# Helices against a histidine kinase-like protein

A lone histidine supplied the only aromatic side chain in this site on a histidine kinase-like protein from Geodermatophilaceae. Around it, several helices and a loop presented leucines bordered by arginines and acidic residues. All structures and effects described here came from a computational model and remain plausible but untested predictions.

Target sequence: MRDEIWSHRSAPAACAADVLWQCAPATASELTDSRARLRERLADGGPAAPGEERLDLLMLAYEELGSNALRHGLPPVEITVTLSCGTWVLDVSDGAPGREPTPAVDRDPAAGGLGLHLVARLAAAHGWDSHDGRKHVWACIDAVPDGD

Starting binder, a 64-residue minibinder: MTLEEEIAELYIILYMQAYAKKAYKNFVNSGDPENIHKVEYFEEVFRVLDREAEKQIKKVEEQQ

In silico complex, binder last:
Amino acid sequence: MRDEIWSHRSAPAACAADVLWQCAPATASELTDSRARLRERLADGGPAAPGEERLDLLMLAYEELGSNALRHGLPPVEITVTLSCGTWVLDVSDGAPGREPTPAVDRDPAAGGLGLHLVARLAAAHGWDSHDGRKHVWACIDAVPDGD
Amino acid sequence: MTLEEEIAELYIILYMQAYAKKAYKNFVNSGDPENIHKVEYFEEVFRVLDREAEKQIKKVEEQQ
Repeated sequence: MRDEIWSHRSAPAACAADVLWQCAPATASELTDSRARLRERLADGGPAAPGEERLDLLMLAYEELGSNALRHGLPPVEITVTLSCGTWVLDVSDGAPGREPTPAVDRDPAAGGLGLHLVARLAAAHGWDSHDGRKHVWACIDAVPDGD
Repeated sequence: MTLEEEIAELYIILYMQAYAKKAYKNFVNSGDPENIHKVEYFEEVFRVLDREAEKQIKKVEEQQ
């Protein structure tokens, strides 16, 4: 069985120069709008554009981690996507105290818990950590295009 | 992985598909106008799960 529980661990190191997306949505509508804009930007990458499967997973993770922070975290919610060595590192942070537990996994899938389980199952790596006075929830998703 | 383990993985994916369909039905029946963005979310969930099921079916077939 895959690790379906979000573990307390730091994201892999990423270079600041590899940040390709940053935003601070304040509402669910802003989150959804920012997600759609990122999808368009990544889909327009030409021959290096990610495959639809990888993009769908990133979008799912973006929505789930972002909405989790908006529902359960303290503002401001900040989202960063970094491309490092063919891998997207999605990092969603909020102003919660450094002792918060794992992302609040709603036990009812209708309340969004299924998405977090899918991300935990399908991401290359995932976790949460506290640093710089903020809680960070992150996922690593391979950006390598699906063959065809 | 063994054939038994690959079949167990397929059952897990099928269970998640059934659960997602139930959640979608409940969402549609709620009638909340702010839920229009959740249609796209559920469509993405279904696409992800459908692809995972197809891949897992192929893995099971390859071991027979």

The binder's first helix faced target P109, L114, L118 and R121. Its second crossed target L60, with charged partners on either side. Each design was built on the current lead, initially the starting binder, and compared with it.

## The charged rim and the loop

Predicted binding under E40K was preserved. Binder E40, on the second helix, had only grazed target R35, and the lysine found no stable partner, suggesting that this charge mattered little.

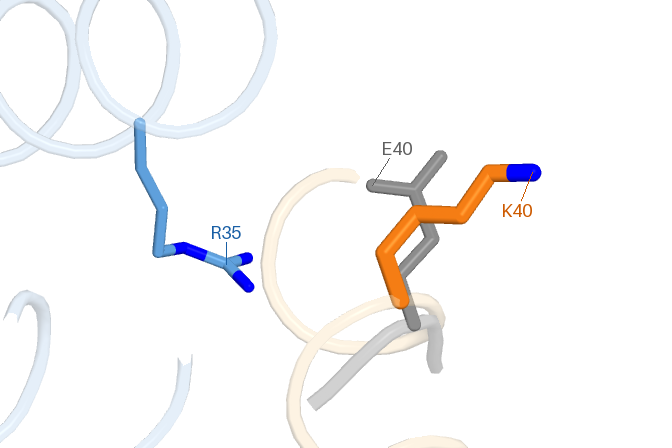
E40K beside target R35, with the old side chain gray, the new one orange and target residues blue. In every panel, a dashed line is a polar contact in that particular model; the text counts only contacts that most of the models share.

The Y19K variant came next, and its modelled binding was on par with the current lead's. On the first helix, tyrosine and lysine both rested against target P109, the lysine's methylenes perhaps standing in for the ring.

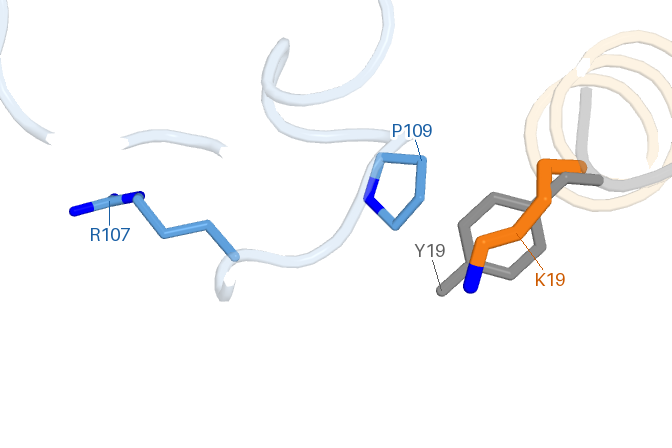
Y19K with target R107 and P109.

Swapped in together, A20L and E52K severely impaired predicted binding. Binder A20 had brushed target L114, while binder E52 had lain against target L122, close to the like charge of target E53. The model could not place this design reliably, so neither substitution could be singled out.

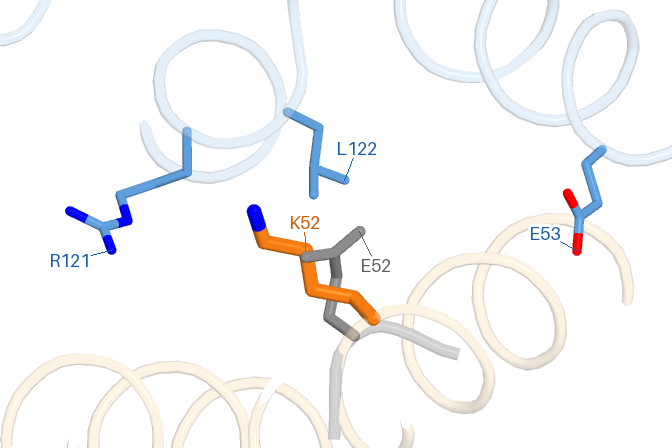
E52K with target E53, R121 and L122.

Computed affinity after Y19N and E44A stood level with that of the current lead. The asparagine kept the contact with target P109. Binder E44, on the second helix, had formed salt bridges to target R35 and R39, whereas alanine only skimmed target D56. The binder also shifted, which may have masked the cost of losing those bridges. None of the substitutions so far was retained.

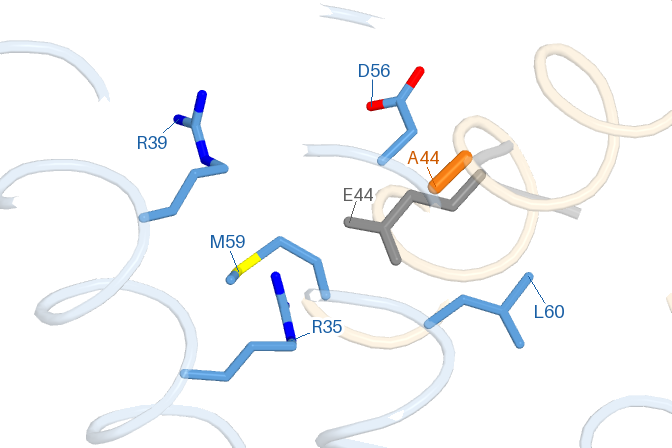
E44A with target R35, R39, D56, M59 and L60.

## The two helices and their flanks

Under Q63A, predicted binding was essentially unchanged, and the current lead stayed. Neither side chain at this position near the binder's C-terminus held a contact with the target.

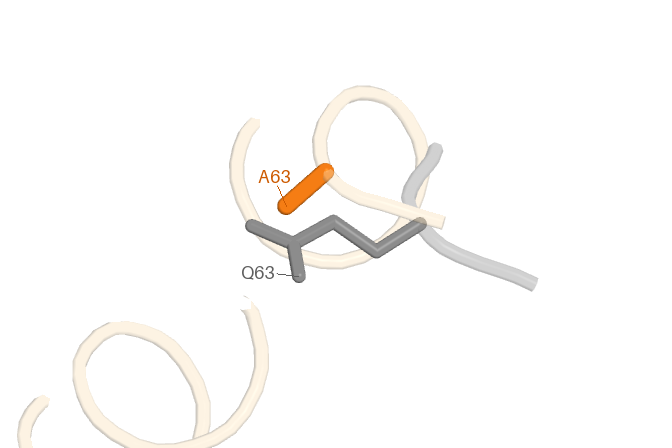
Q63A, with no target residue near enough to draw.

For the I13F variant, modelled binding was stronger, and it became the current lead. The isoleucine had grazed target R121, and the ring just reached target L118. More happened elsewhere: binder I12 settled against target R121, and binder H37 gained contact with target D33 and a backbone hydrogen bond to target R35, although binder Y41 lost its bond to the target G115 backbone. The larger side chain may have helped by reseating the helices.

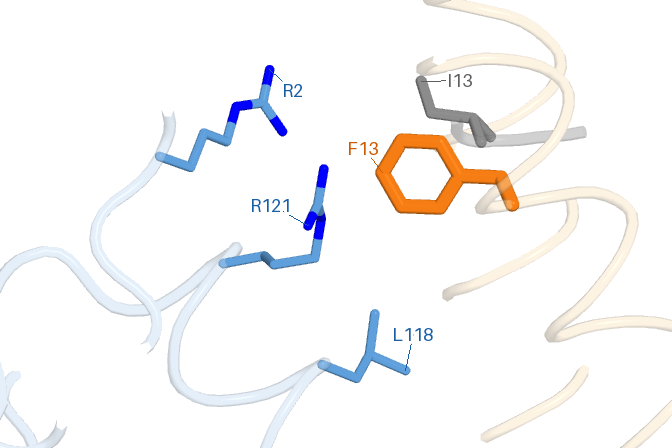
I13F with target R2, L118 and R121.

Introduced alone, E44A impaired predicted binding. The glutamate had bridged target R35 and R39 and lain along target D56 and M59, while alanine merely brushed target L60. In this background the two salt bridges apparently outweighed repulsion from D56.

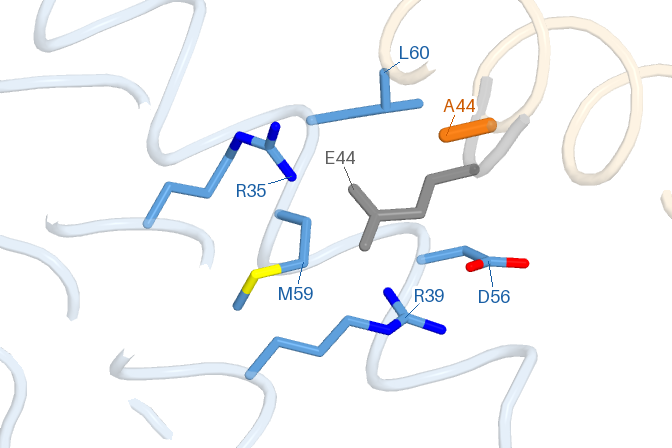
E44A with target R35, R39, D56, M59 and L60.

Computed affinity after E61K fell far below that of the current lead. Neither residue, late in the second helix, made a lasting target contact. Binder H37 lost its hold on target D33, R35 and A36, but the contacts did not explain how so remote a substitution caused this.

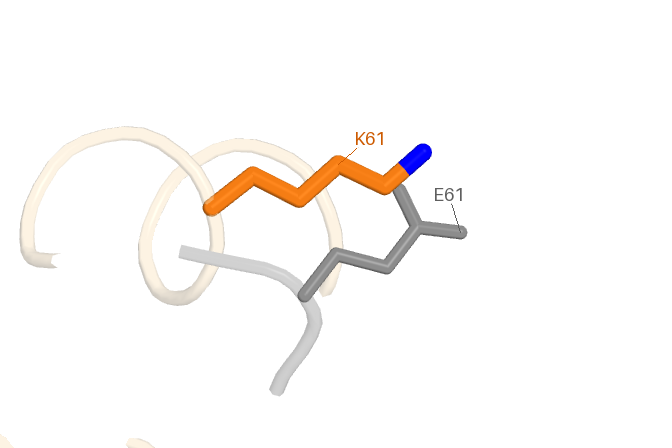
E61K, with no target residue near enough to draw.

Predicted binding under Y19R was impaired. By now the tyrosine lay against target P109, A110 and L114 and hydrogen-bonded to the P109 backbone. Arginine kept only a glancing contact with L114, and binder H37 loosened again. Since lysine had been tolerated earlier, the likelier cause was loss of the ring's closer fit in this lead, rather than positive charge itself.

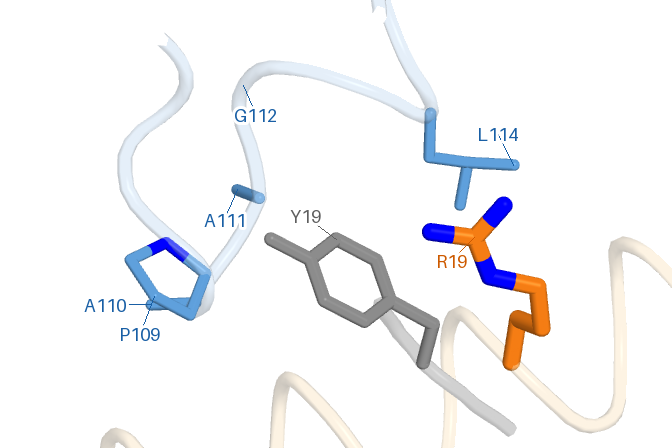
Y19R with target P109, A110, A111, G112 and L114.

The N35D variant also bound more weakly than the current lead in the model. Binder N35, in the loop between the helices, had lightly touched target S29, T32 and D33. Aspartate kept none of these, and nearby binder H37 lost contacts too. Repulsion from target D33 was a plausible reason.

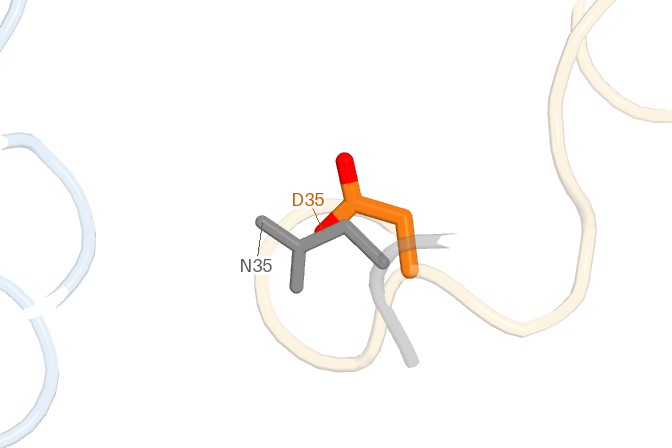
N35D, with the old binder laid onto the new pose and no target residue near enough to draw.

Together, E40Q and V45A reduced predicted binding. The glutamine skimmed target R39 as well as R35 and A36, and alanine, like valine, just reached target L60. Binder H37 lost target D33, and binder K38 lost target T32. Trimming the valine may have loosened the second helix, but the two effects were not separated.

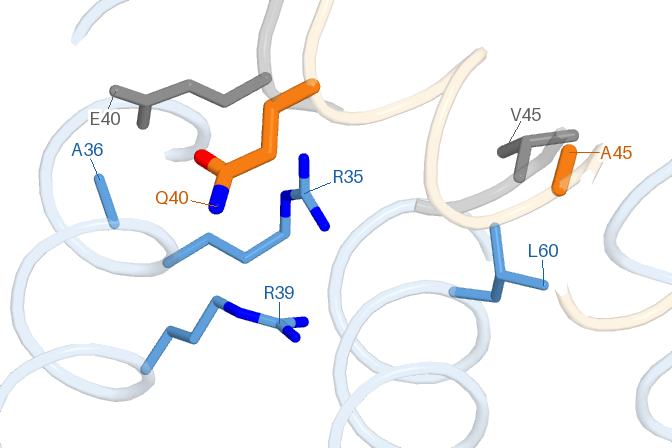
E40Q and V45A with target R35, A36, R39 and L60.

Computed affinity after E5W stood far below that of the current lead. Neither side chain, early in the first helix, engaged the target steadily. Binder K55 came near the like charge of target R54 and the binder H37 contacts weakened, but nothing at the substituted position accounted for the loss.

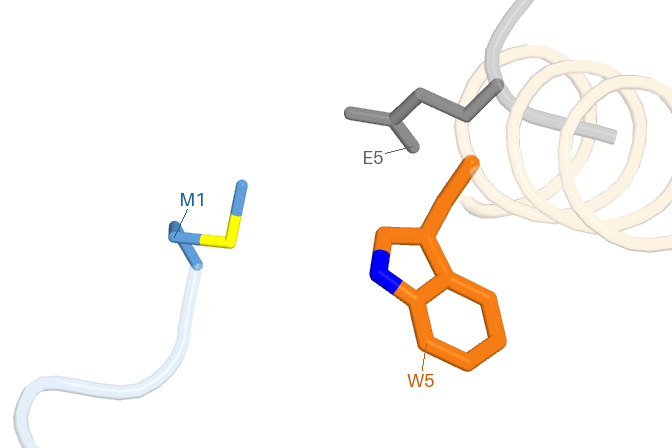
E5W with target M1.

## The histidine patch and the central contacts

Predicted binding under I12F was improved, and this design became the current lead. Isoleucine had reached only target R121, whereas phenylalanine lay against target H117, L118 and R121. A flat ring suits such a surface of imidazole, leucine and arginine, and the wider coverage probably outweighed binder V48's lost contact with target L60.

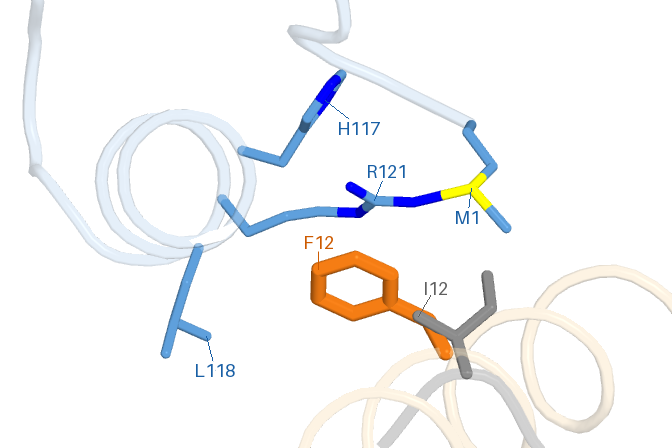
I12F with target M1, H117, L118 and R121.

E44A was assessed again in this background, and its modelled binding was far weaker. The bridges to target R35 and R39 gave way to a faint contact with target D56, and binder Y41 also parted from R35. New contacts from binder V45 to target L60 and L114 evidently did not compensate.

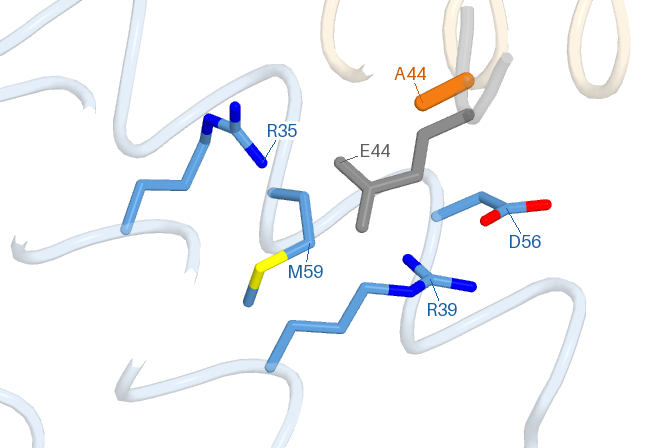
E44A with target R35, R39, D56 and M59.

Swapped into the current lead, Y19S and Y41K sharply impaired predicted binding. Serine scarcely reached target L114, where Y19 had rested. Binder Y41, on the second helix, had contacted target R35, L60, E63 and E64, hydrogen-bonding to E64 and the L60 backbone; lysine only grazed target E63 and S67. The binder shifted, and both new phenylalanines left target L118. The lost Y41 network was a natural suspect, though it was never tested alone.

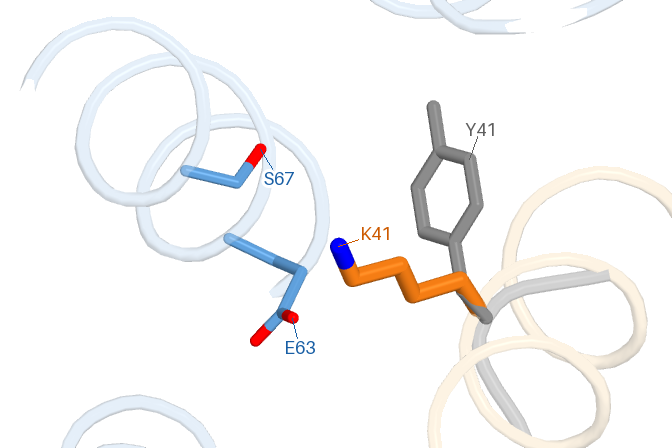
Y41K with target E63 and S67, the old binder laid onto the new pose.

Computed affinity after Y15L and E44A lay far below that of the current lead. Leucine lost the contact that binder Y15 had made with target L114, and binder Y19 left that residue too. Alanine sat against target D56 without the arginine bridges. Because E44A alone had caused a large drop, the share due to Y15L was unclear.

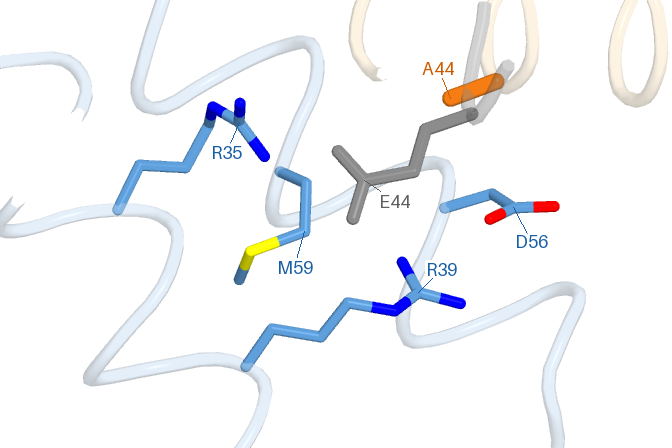
E44A with target R35, R39, D56 and M59.

Under K38Q, predicted binding was impaired. The lysine, early in the second helix, had lain against target T32 and formed a salt bridge to target E63. Glutamine kept T32 and added a hydrogen bond to it, but this seemed a poor exchange for the ion pair.

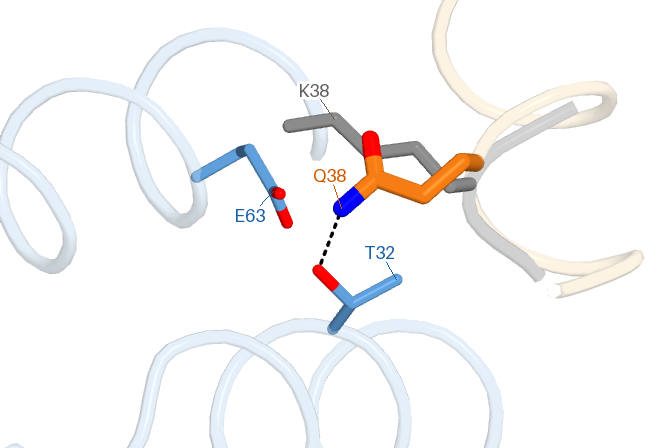
K38Q with target T32 and E63.

For the variant carrying M16N and E40Q, modelled binding was stronger, and both substitutions were kept. Binder M16 had rested on target L114 and L118; asparagine retained L118 and hydrogen-bonded to target H117. Q40 again only skimmed target R35, A36 and R39. Binder H37 gained a hydrogen bond to target D33 and binder V45 reached target L114, while binder F13 left L118. The bond to H117 was an attractive explanation, but neither substitution was isolated.

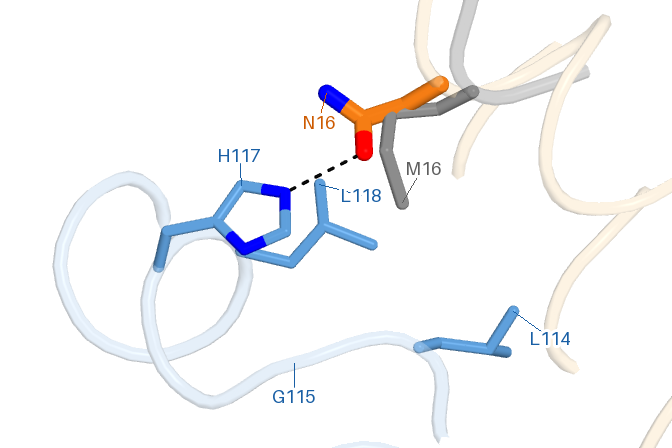
M16N with target L114, G115, H117 and L118.

## The interface as a whole

That design, carrying I12F, I13F, M16N and E40Q, was the best overall. It was predicted to bind far better than the starting binder, with a confidently modelled interface.

Final sequence: MTLEEEIAELYFFLYNQAYAKKAYKNFVNSGDPENIHKVQYFEEVFRVLDREAEKQIKKVEEQQ

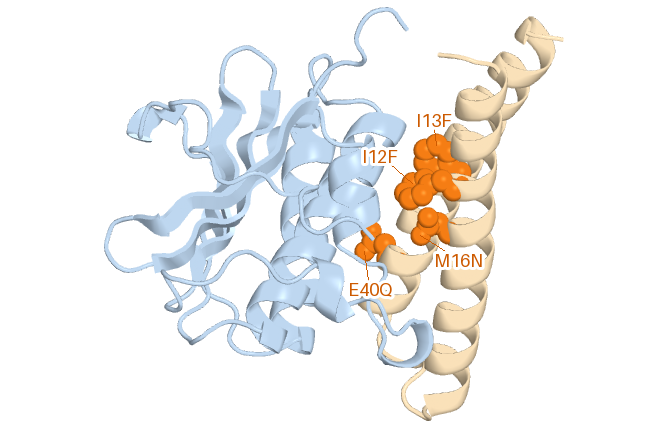
The final complex, with the target pale blue, the binder pale orange and side chains that differ from the start as orange spheres.

On the binder's first helix, the predictions favored aromatic rings at 12, covering target H117, L118 and R121, and at 13, which ended up against target L122. A small polar residue at 16 could pair with H117, though it was supported only alongside glutamine at 40. Tyrosine at 19 suited the target loop, but was replaceable early on.

On the second helix, they favored glutamate at 44 for target R35 and R39, lysine at 38 for target E63 and, less certainly, tyrosine at 41 for target L60 and E64. Binder H37 near target D33 accompanied the gains. Binder E9, R47, R51 and K55 supplied further salt bridges and L49 met target L118, though none of these was varied.

The predictions argued against alanine at binder position 44 in the improved designs, arginine at 19, a neutral amide at 38, an acid at 35, and combining leucine at 20 with lysine at 52. They also disfavored E5W and E61K, so positions with no steady target contact were not automatically safe to change.